Student: The target is a DUF2190 family protein. Its sequence: MTVKRKRDVDTPRVFMHKLADIRGGVSVAASELGGDFLREGAILSAPVNGITHVVKTAQVVAEVSASGKAIKVKKLHNFKVGDIITSALGKAAHAITAINDSGKEYDELTIGTAIGALAIGDVIVEAKAEATGETSSKSELKYEPQSVNGTGKPFDPKSNINTDAWVIGVTKGNICPAFIAEKLRGIINL

The starting design is an 87-residue minibinder: SNYMQRLAVEIIFKILLYAVEELDEEDDPREREEIIQYYRKIVQHLLKNFGLSDKERVKRQLRALFREKGKGYSKRLFESLIERIVN

This is the structural model for those sequences.
Amino acid sequence: MTVKRKRDVDTPRVFMHKLADIRGGVSVAASELGGDFLREGAILSAPVNGITHVVKTAQVVAEVSASGKAIKVKKLHNFKVGDIITSALGKAAHAITAINDSGKEYDELTIGTAIGALAIGDVIVEAKAEATGETSSKSELKYEPQSVNGTGKPFDPKSNINTDAWVIGVTKGNICPAFIAEKLRGIINL
Amino acid sequence: SNYMQRLAVEIIFKILLYAVEELDEEDDPREREEIIQYYRKIVQHLLKNFGLSDKERVKRQLRALFREKGKGYSKRLFESLIERIVN
Repeated sequence: MTVKRKRDVDTPRVFMHKLADIRGGVSVAASELGGDFLREGAILSAPVNGITHVVKTAQVVAEVSASGKAIKVKKLHNFKVGDIITSALGKAAHAITAINDSGKEYDELTIGTAIGALAIGDVIVEAKAEATGETSSKSELKYEPQSVNGTGKPFDPKSNINTDAWVIGVTKGNICPAFIAEKLRGIINL
Repeated sequence: SNYMQRLAVEIIFKILLYAVEELDEEDDPREREEIIQYYRKIVQHLLKNFGLSDKERVKRQLRALFREKGKGYSKRLFESLIERIVN
């Protein structure tokens, strides 16, 4: 019947204005997503063979030293163990080896190799592959950002997520680093 | 692209109609100015990011959209907002 709709949805709202969407919505790959909820404001990719992917982001909530391997982030980030993370394009990128989601206020990501110092409010993103951050080994985004998810939704990893995706709109306080925001020309994050 | 620029102009038109609606409901000059500046920030962002540098062309397109789809909205207020927000 309507089992998926019984979950309590008490998540941040970020859209002030939804102005132009992708006609017909998008189908978002779910099996690669950690957790069970896709937040309003999640960054969505250009399609790959007709399937949209989450451009995974997580906002840092505690300082991380240059050698730090434990990163505390806001919940609803959708990372999985094995995902590669970086602090910015061209910087070091390394794999998550563990996720502690037992805390109420944040999750703790453990990485195998440090990715450098992080400040509160910094946003880490999913990278395509591991990188040292040196000239011959620079990180890249795994997926090209195109749109922003308009509706927070619970999901089952066995089924794609059908959702509204916005290419022009106004958000407030969304988790989106500047280098991704530059790729989302129609999105104004206040 | 030309398609995205046309879409951006249509979205700017919708934004100006939102501004007209909010200003029709607000008498306080300070609150009215805050409304105008809020929408100006959004419109200027779209003009910049979609390369809409010919402001007079954009204004002409917005006026054409108003003639077609602006029934029920204050023409005087819409014209004022074009000058305050698009420039």

Where do they meet?

Tutor: Two binder helices lie across target strands carrying Met16, His17, Leu19, Ala20, Val167, Ile168, Val170, Ile188, Asn189 and Leu190, beside a loop containing Arg185 and Gly186. All structures and binding effects here are computed, and none has been tested experimentally.

Student: With the start as our working design, would it bind better or worse after Asn49Trp? That helix 2 asparagine touches target Arg185 and hydrogen-bonds to its backbone.

Tutor: Worse, by prediction. No reliable pose emerges, perhaps because the bulky indole cannot reproduce that bond.

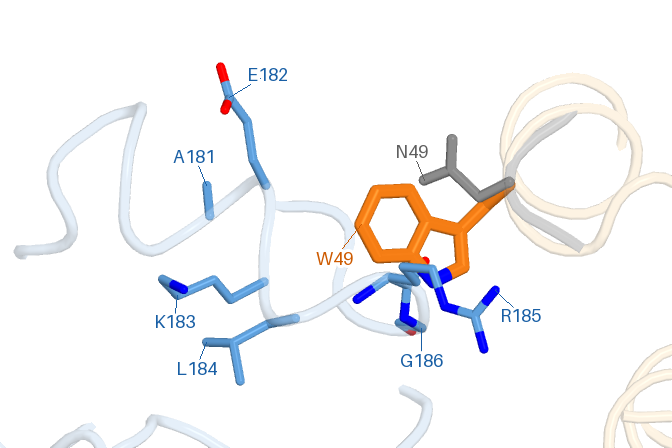
Asn49Trp is overlaid on the earlier pose, old side chain gray and new orange, with target residues including Arg185 and Gly186 blue. The close-ups each come from a single predicted structure, whose polar contacts are dashed; the text goes by what most predictions agree on, which may be fewer bonds.

Student: Does Tyr39Asn with His45Phe strengthen or weaken binding? On helix 2, Tyr39 grazes target His17 and His45 rests against target Ile188.

Tutor: The pair is predicted to weaken it. The binder's placement becomes uncertain, and neither swap can be blamed alone.

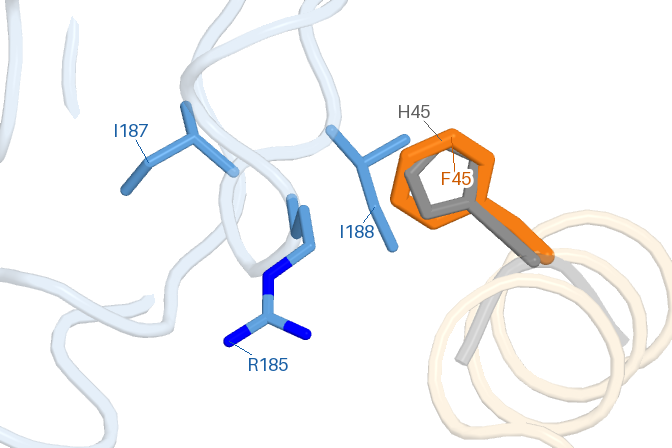
His45Phe is shown with target Arg185, Ile187 and Ile188.

Student: Any benefit from Tyr39Ser with Phe50Lys? Phe50, also on helix 2, covers target Ile168, Arg185 and Gly186.

Tutor: None, it's a predicted liability, with no dependable pose. Lysine may sit poorly beside a positive arginine, though the lost tyrosine could matter too.

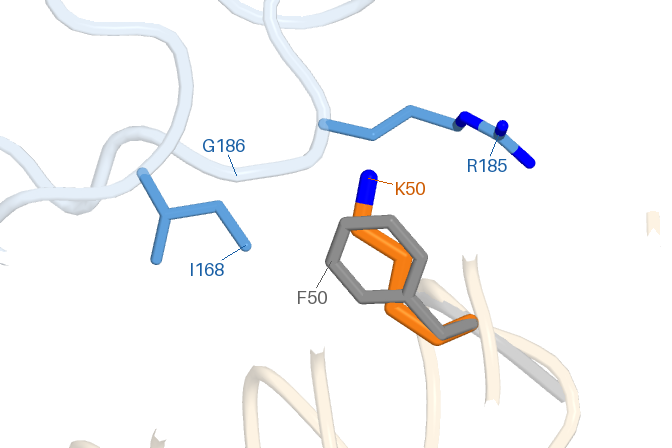
Phe50Lys is overlaid on the earlier pose near target Ile168, Arg185 and Gly186.

Student: If the working design instead trades that ring through Phe50Leu alone, which way would binding move?

Tutor: Probably nowhere; the prediction stays flat. Leucine keeps only the target Arg185 contact, but binder Leu46 reaches target Ile168 and binder His45 bonds to Arg185's backbone, possibly compensating. Phe50 stays.

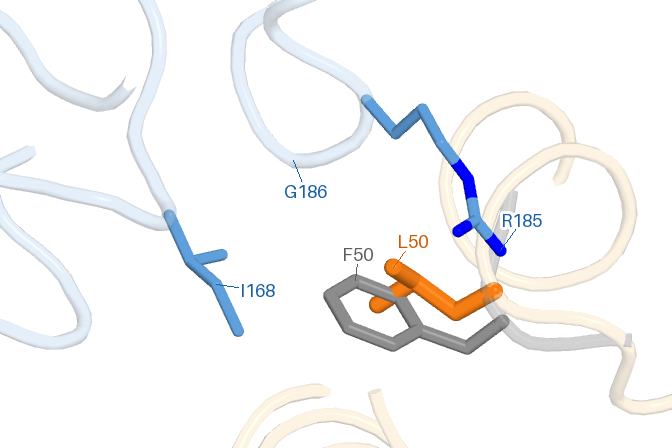
Phe50Leu appears by target Ile168, Arg185 and Gly186, with the old binder overlaid on the new pose.

Student: Better or worse after Leu46Ser? In the working design, this helix 2 leucine leans on target Ile188.

Tutor: Worse, the modelling suggests, and without a clear pose. A small polar serine probably leaves that hydrophobic spot poorly covered.

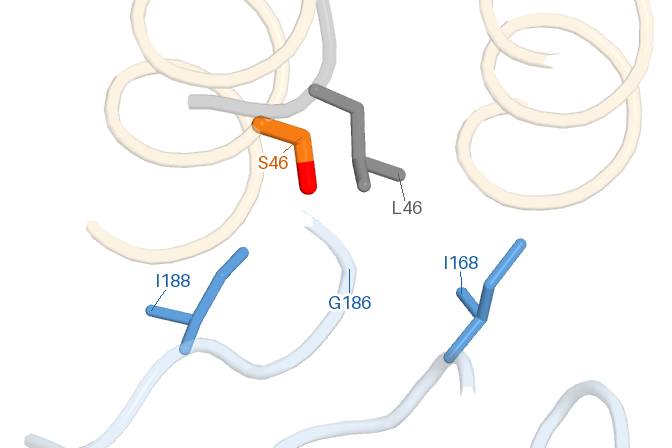
Leu46Ser is shown with target Ile168, Gly186 and Ile188.

Student: Does Tyr39Gln with Leu46Ile, changing the side chains next to target His17 and Ile188, strengthen or weaken binding?

Tutor: It is predicted to weaken it, leaving the contacts unresolved. Isoleucine branches closer to the backbone and may fit badly, but the tyrosine is also gone.

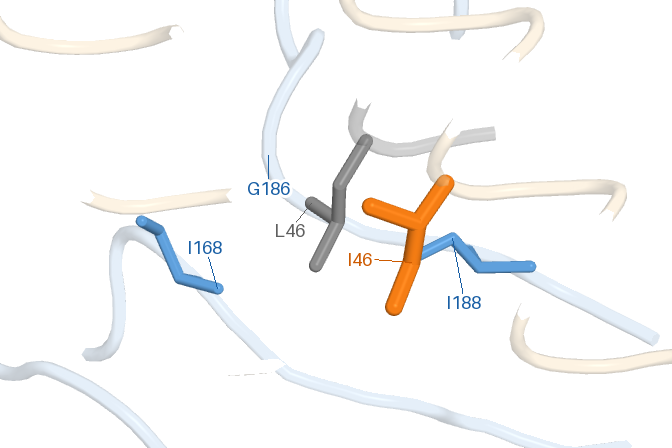
Leu46Ile is shown with target Ile168, Gly186 and Ile188.

Student: Any benefit from His45Trp, at the contact with target Ile188?

Tutor: None, it's expected to hurt. No convincing pose appears, and the large, rigid ring may be hard to accommodate.

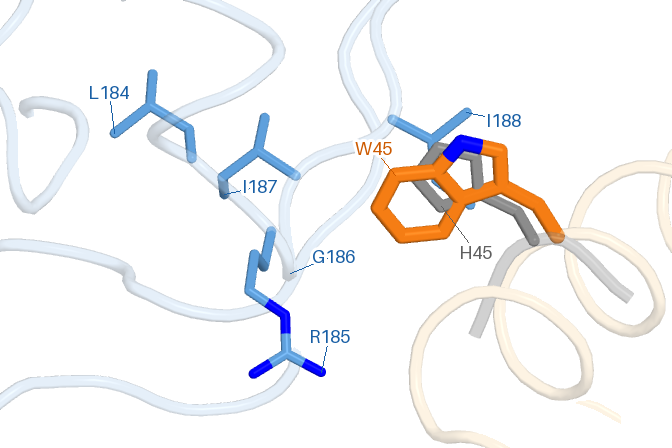
His45Trp appears beside target Leu184 through Ile188.

Student: Suppose that same contact gets His45Lys. Which way would binding move?

Tutor: Upward, by a large predicted margin, so Lys45 enters the working design. It still lies against target Ile188, so the contacts don't explain the gain. A flexible chain may settle there more easily than a ring.

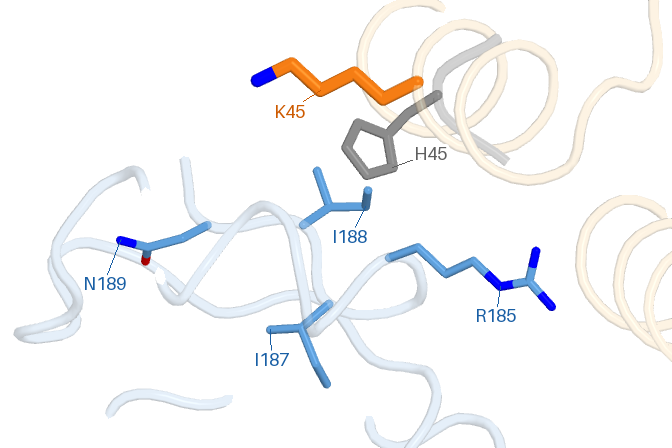
His45Lys is shown with target Arg185, Ile187, Ile188 and Asn189.

Student: Better or worse after Met4Asp? This helix 1 methionine only brushes target Arg185.

Tutor: Far worse in the prediction, with no trustworthy pose. So light a contact hardly explains that, although aspartate's charge might be costly near the interface.

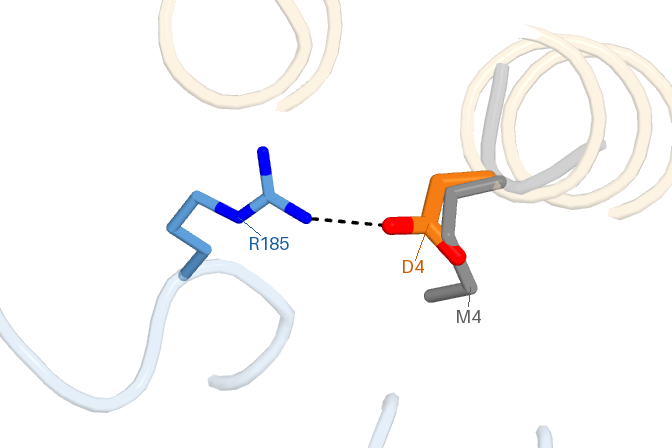
Met4Asp is shown with target Arg185.

Student: The next step pairs Ile15Leu with Lys45Arg. Ile15, on helix 1, meets target Leu19, and Lys45 meets target Ile188. Stronger or weaker?

Tutor: Predicted stronger, and both swaps carry forward. Leu15 touches target His17 as well as Leu19, while Arg45 keeps Ile188 and hydrogen-bonds to the backbone of target Asn189. Either addition could be responsible.

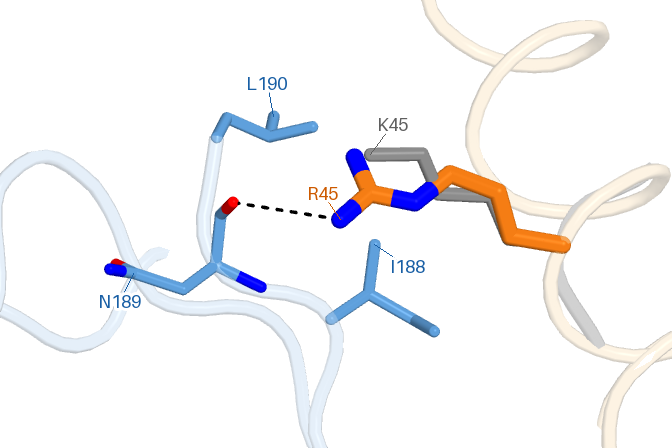
Lys45Arg is shown with target Ile188, Asn189 and Leu190.

Student: Any benefit from Ser1Phe with Asn49Gln? Ser1, in the binder's opening loop, skims target Arg185, whose backbone Asn49 bonds to.

Tutor: None, it's a large predicted liability. Phe1 finds no lasting contact, and Gln49 touches that arginine without the hydrogen bond. Glutamine's extra carbon may misplace the amide, though this step doesn't isolate it.

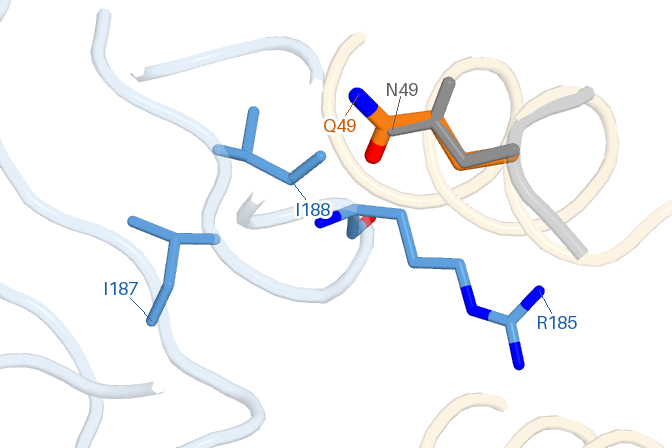
Asn49Gln is shown with target Arg185, Ile187 and Ile188.

Student: If the working design acquires Lys41Val, where helix 2 rests on target Leu190, where does binding go?

Tutor: Probably nowhere; it's modelled as about equal, so Lys41 stays. Valine hardly reaches that leucine, suggesting the contact contributes little.

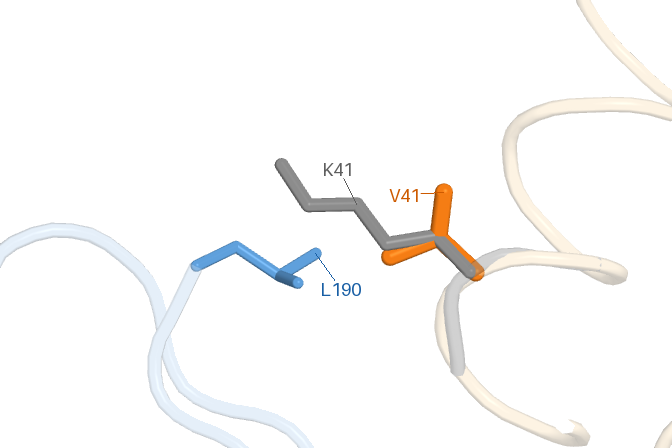
Lys41Val is shown with target Leu190.

Student: Better or worse after Arg45Lys with Phe50Met? The arginine engages target Ile188 and Asn189, and the phenylalanine target Ile168, Arg185 and Gly186.

Tutor: Worse, as computed. Lysine keeps Ile188 but loses the backbone bond, while methionine leaves Ile168 and only grazes the loop. Either loss might account for it.

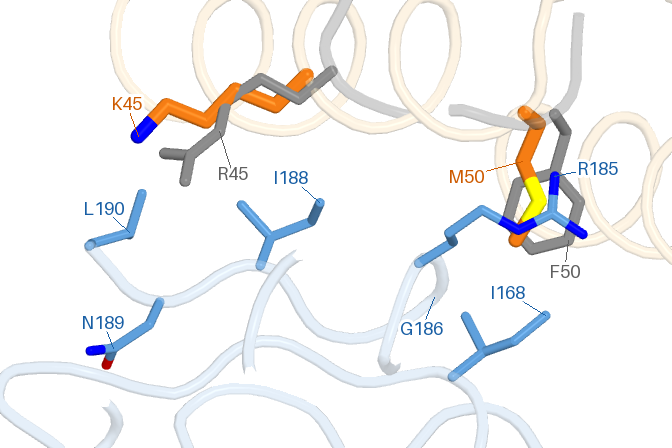
Phe50Met and Arg45Lys appear with target residues including Ile168, Arg185, Ile188 and Asn189.

Student: Does Ile11Ser strengthen or weaken binding? That helix 1 isoleucine sits against target Leu19 and Ile168.

Tutor: It is predicted to strengthen it, and Ser11 joins the working design. Serine keeps both contacts, and binder Lys14 now touches target Leu19 and bonds to its backbone. Meanwhile binder Leu7 loses target Ile168, and binder Lys41 loses target Leu190. A smaller side chain may let the helix settle closer to the strand.

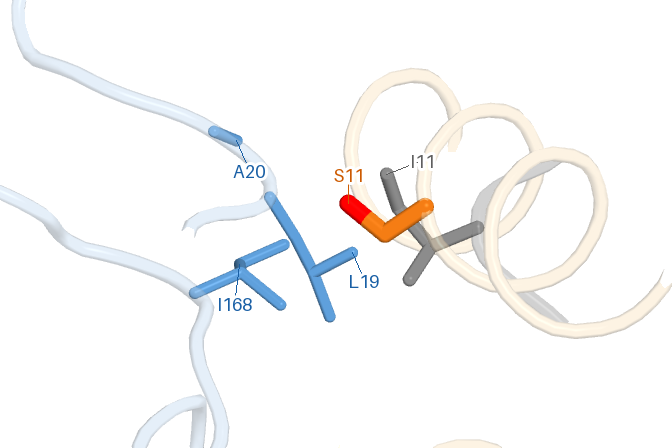
Ile11Ser is shown with target Leu19, Ala20 and Ile168.

Student: Any benefit from Asp28Ser with Arg45Lys? Asp28, in a binder loop, has no stable target contact, and Arg45 now touches only target Ile188.

Tutor: No predicted benefit, no harm, so neither is kept. Ser28 also makes no stable contact, and Lys45 retains target Ile188. With arginine's backbone bond already absent, lysine may have little to lose.

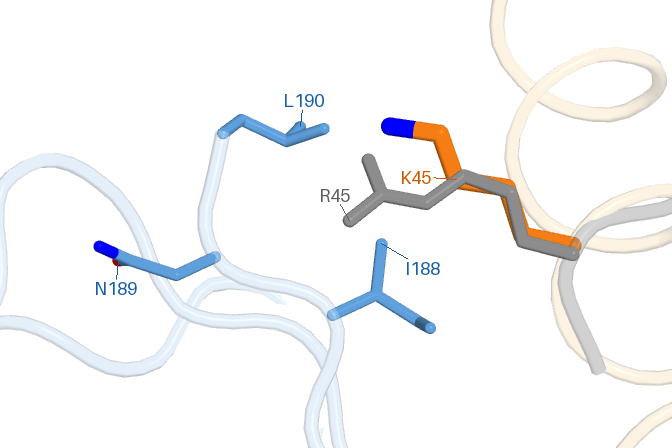
Arg45Lys is shown with target Ile188, Asn189 and Leu190.

Student: Suppose it acquires Ser11Ala and Phe50Val. The serine meets target Leu19 and Ile168, and the ring still spans Ile168 and the target loop. Which direction?

Tutor: Flat, by prediction, leaving the working design unchanged. Ala11 keeps serine's contacts, while Val50 merely brushes target Arg185. Binder Met4 gains target Ile168, and binder Leu46 loses target Ile188. These shifts may offset one another.

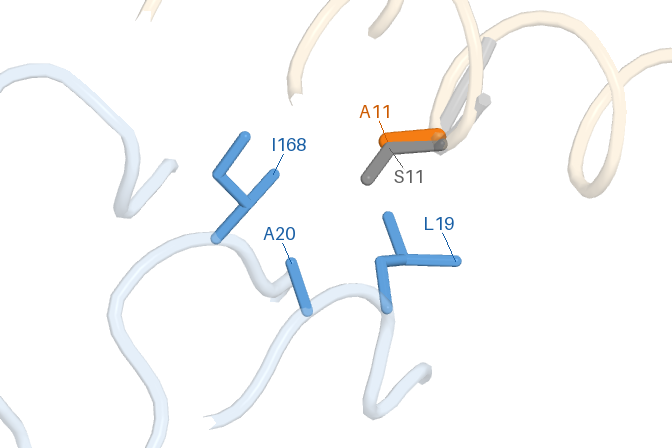
Ser11Ala is shown with target Leu19, Ala20 and Ile168.

Student: Better or worse after Tyr38Ser with Ile42Leu, both on helix 2? Tyr38 touches target His17 and Leu190, hydrogen-bonding to the histidine, and Ile42 meets target Val170, Ile188 and Leu190.

Tutor: Neither, predicted binding is similar, and the pair isn't kept. Leu42 preserves isoleucine's contacts, while Ser38 loses touch with the target. The tyrosine may be dispensable, unless leucine is compensating.

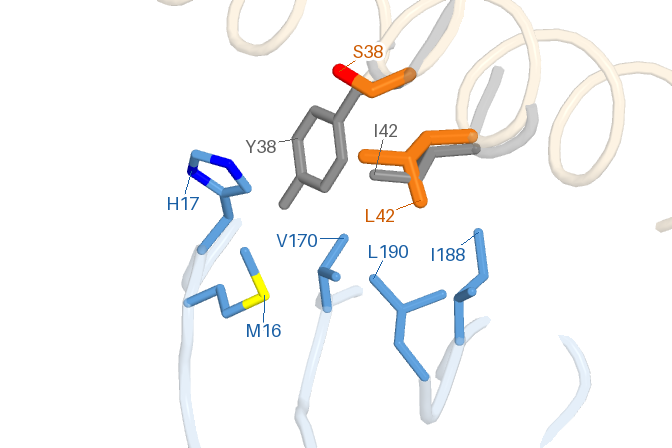
Ile42Leu and Tyr38Ser appear with target Met16, His17, Val170, Ile188 and Leu190.

Student: Which design comes out best overall?

Tutor: The one carrying Ile11Ser, Ile15Leu and His45Arg relative to the start. It is predicted to bind far better than the starting design, with a confidently modelled interface. Its sequence: SNYMQRLAVESIFKLLLYAVEELDEEDDPREREEIIQYYRKIVQRLLKNFGLSDKERVKRQLRALFREKGKGYSKRLFESLIERIVN

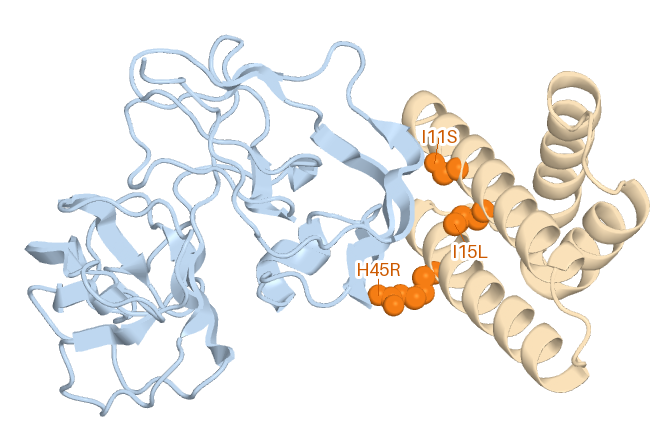
The final complex has the target pale blue and the binder pale orange, with side chains that differ from the start as orange spheres.

Student: So what does this target want from a binder?

Tutor: The predictions favor well-fitted hydrophobic contacts, flanked by hydrogen bonds to the target's backbone. On helix 1, that means a small residue at 11, serine or possibly alanine, over target Leu19 and Ile168. Beside it, Lys14 bonds to target Leu19, and Leu15 and Tyr18 meet target His17.

On helix 2, they favor isoleucine or leucine at 42 over target Val170, Ile188 and Leu190, with flexible arginine or lysine at 45 and leucine at 46 against Ile188. Asn49 supplies the backbone bond to target Arg185, and position 50 suits phenylalanine, with leucine tolerated.

They argue against aromatic rings at 45, serine at 46, tryptophan at 49 and aspartate at 4. Glutamine at 49, lysine or methionine at 50, and replacing Tyr39 also look risky, though that evidence comes only from paired swaps.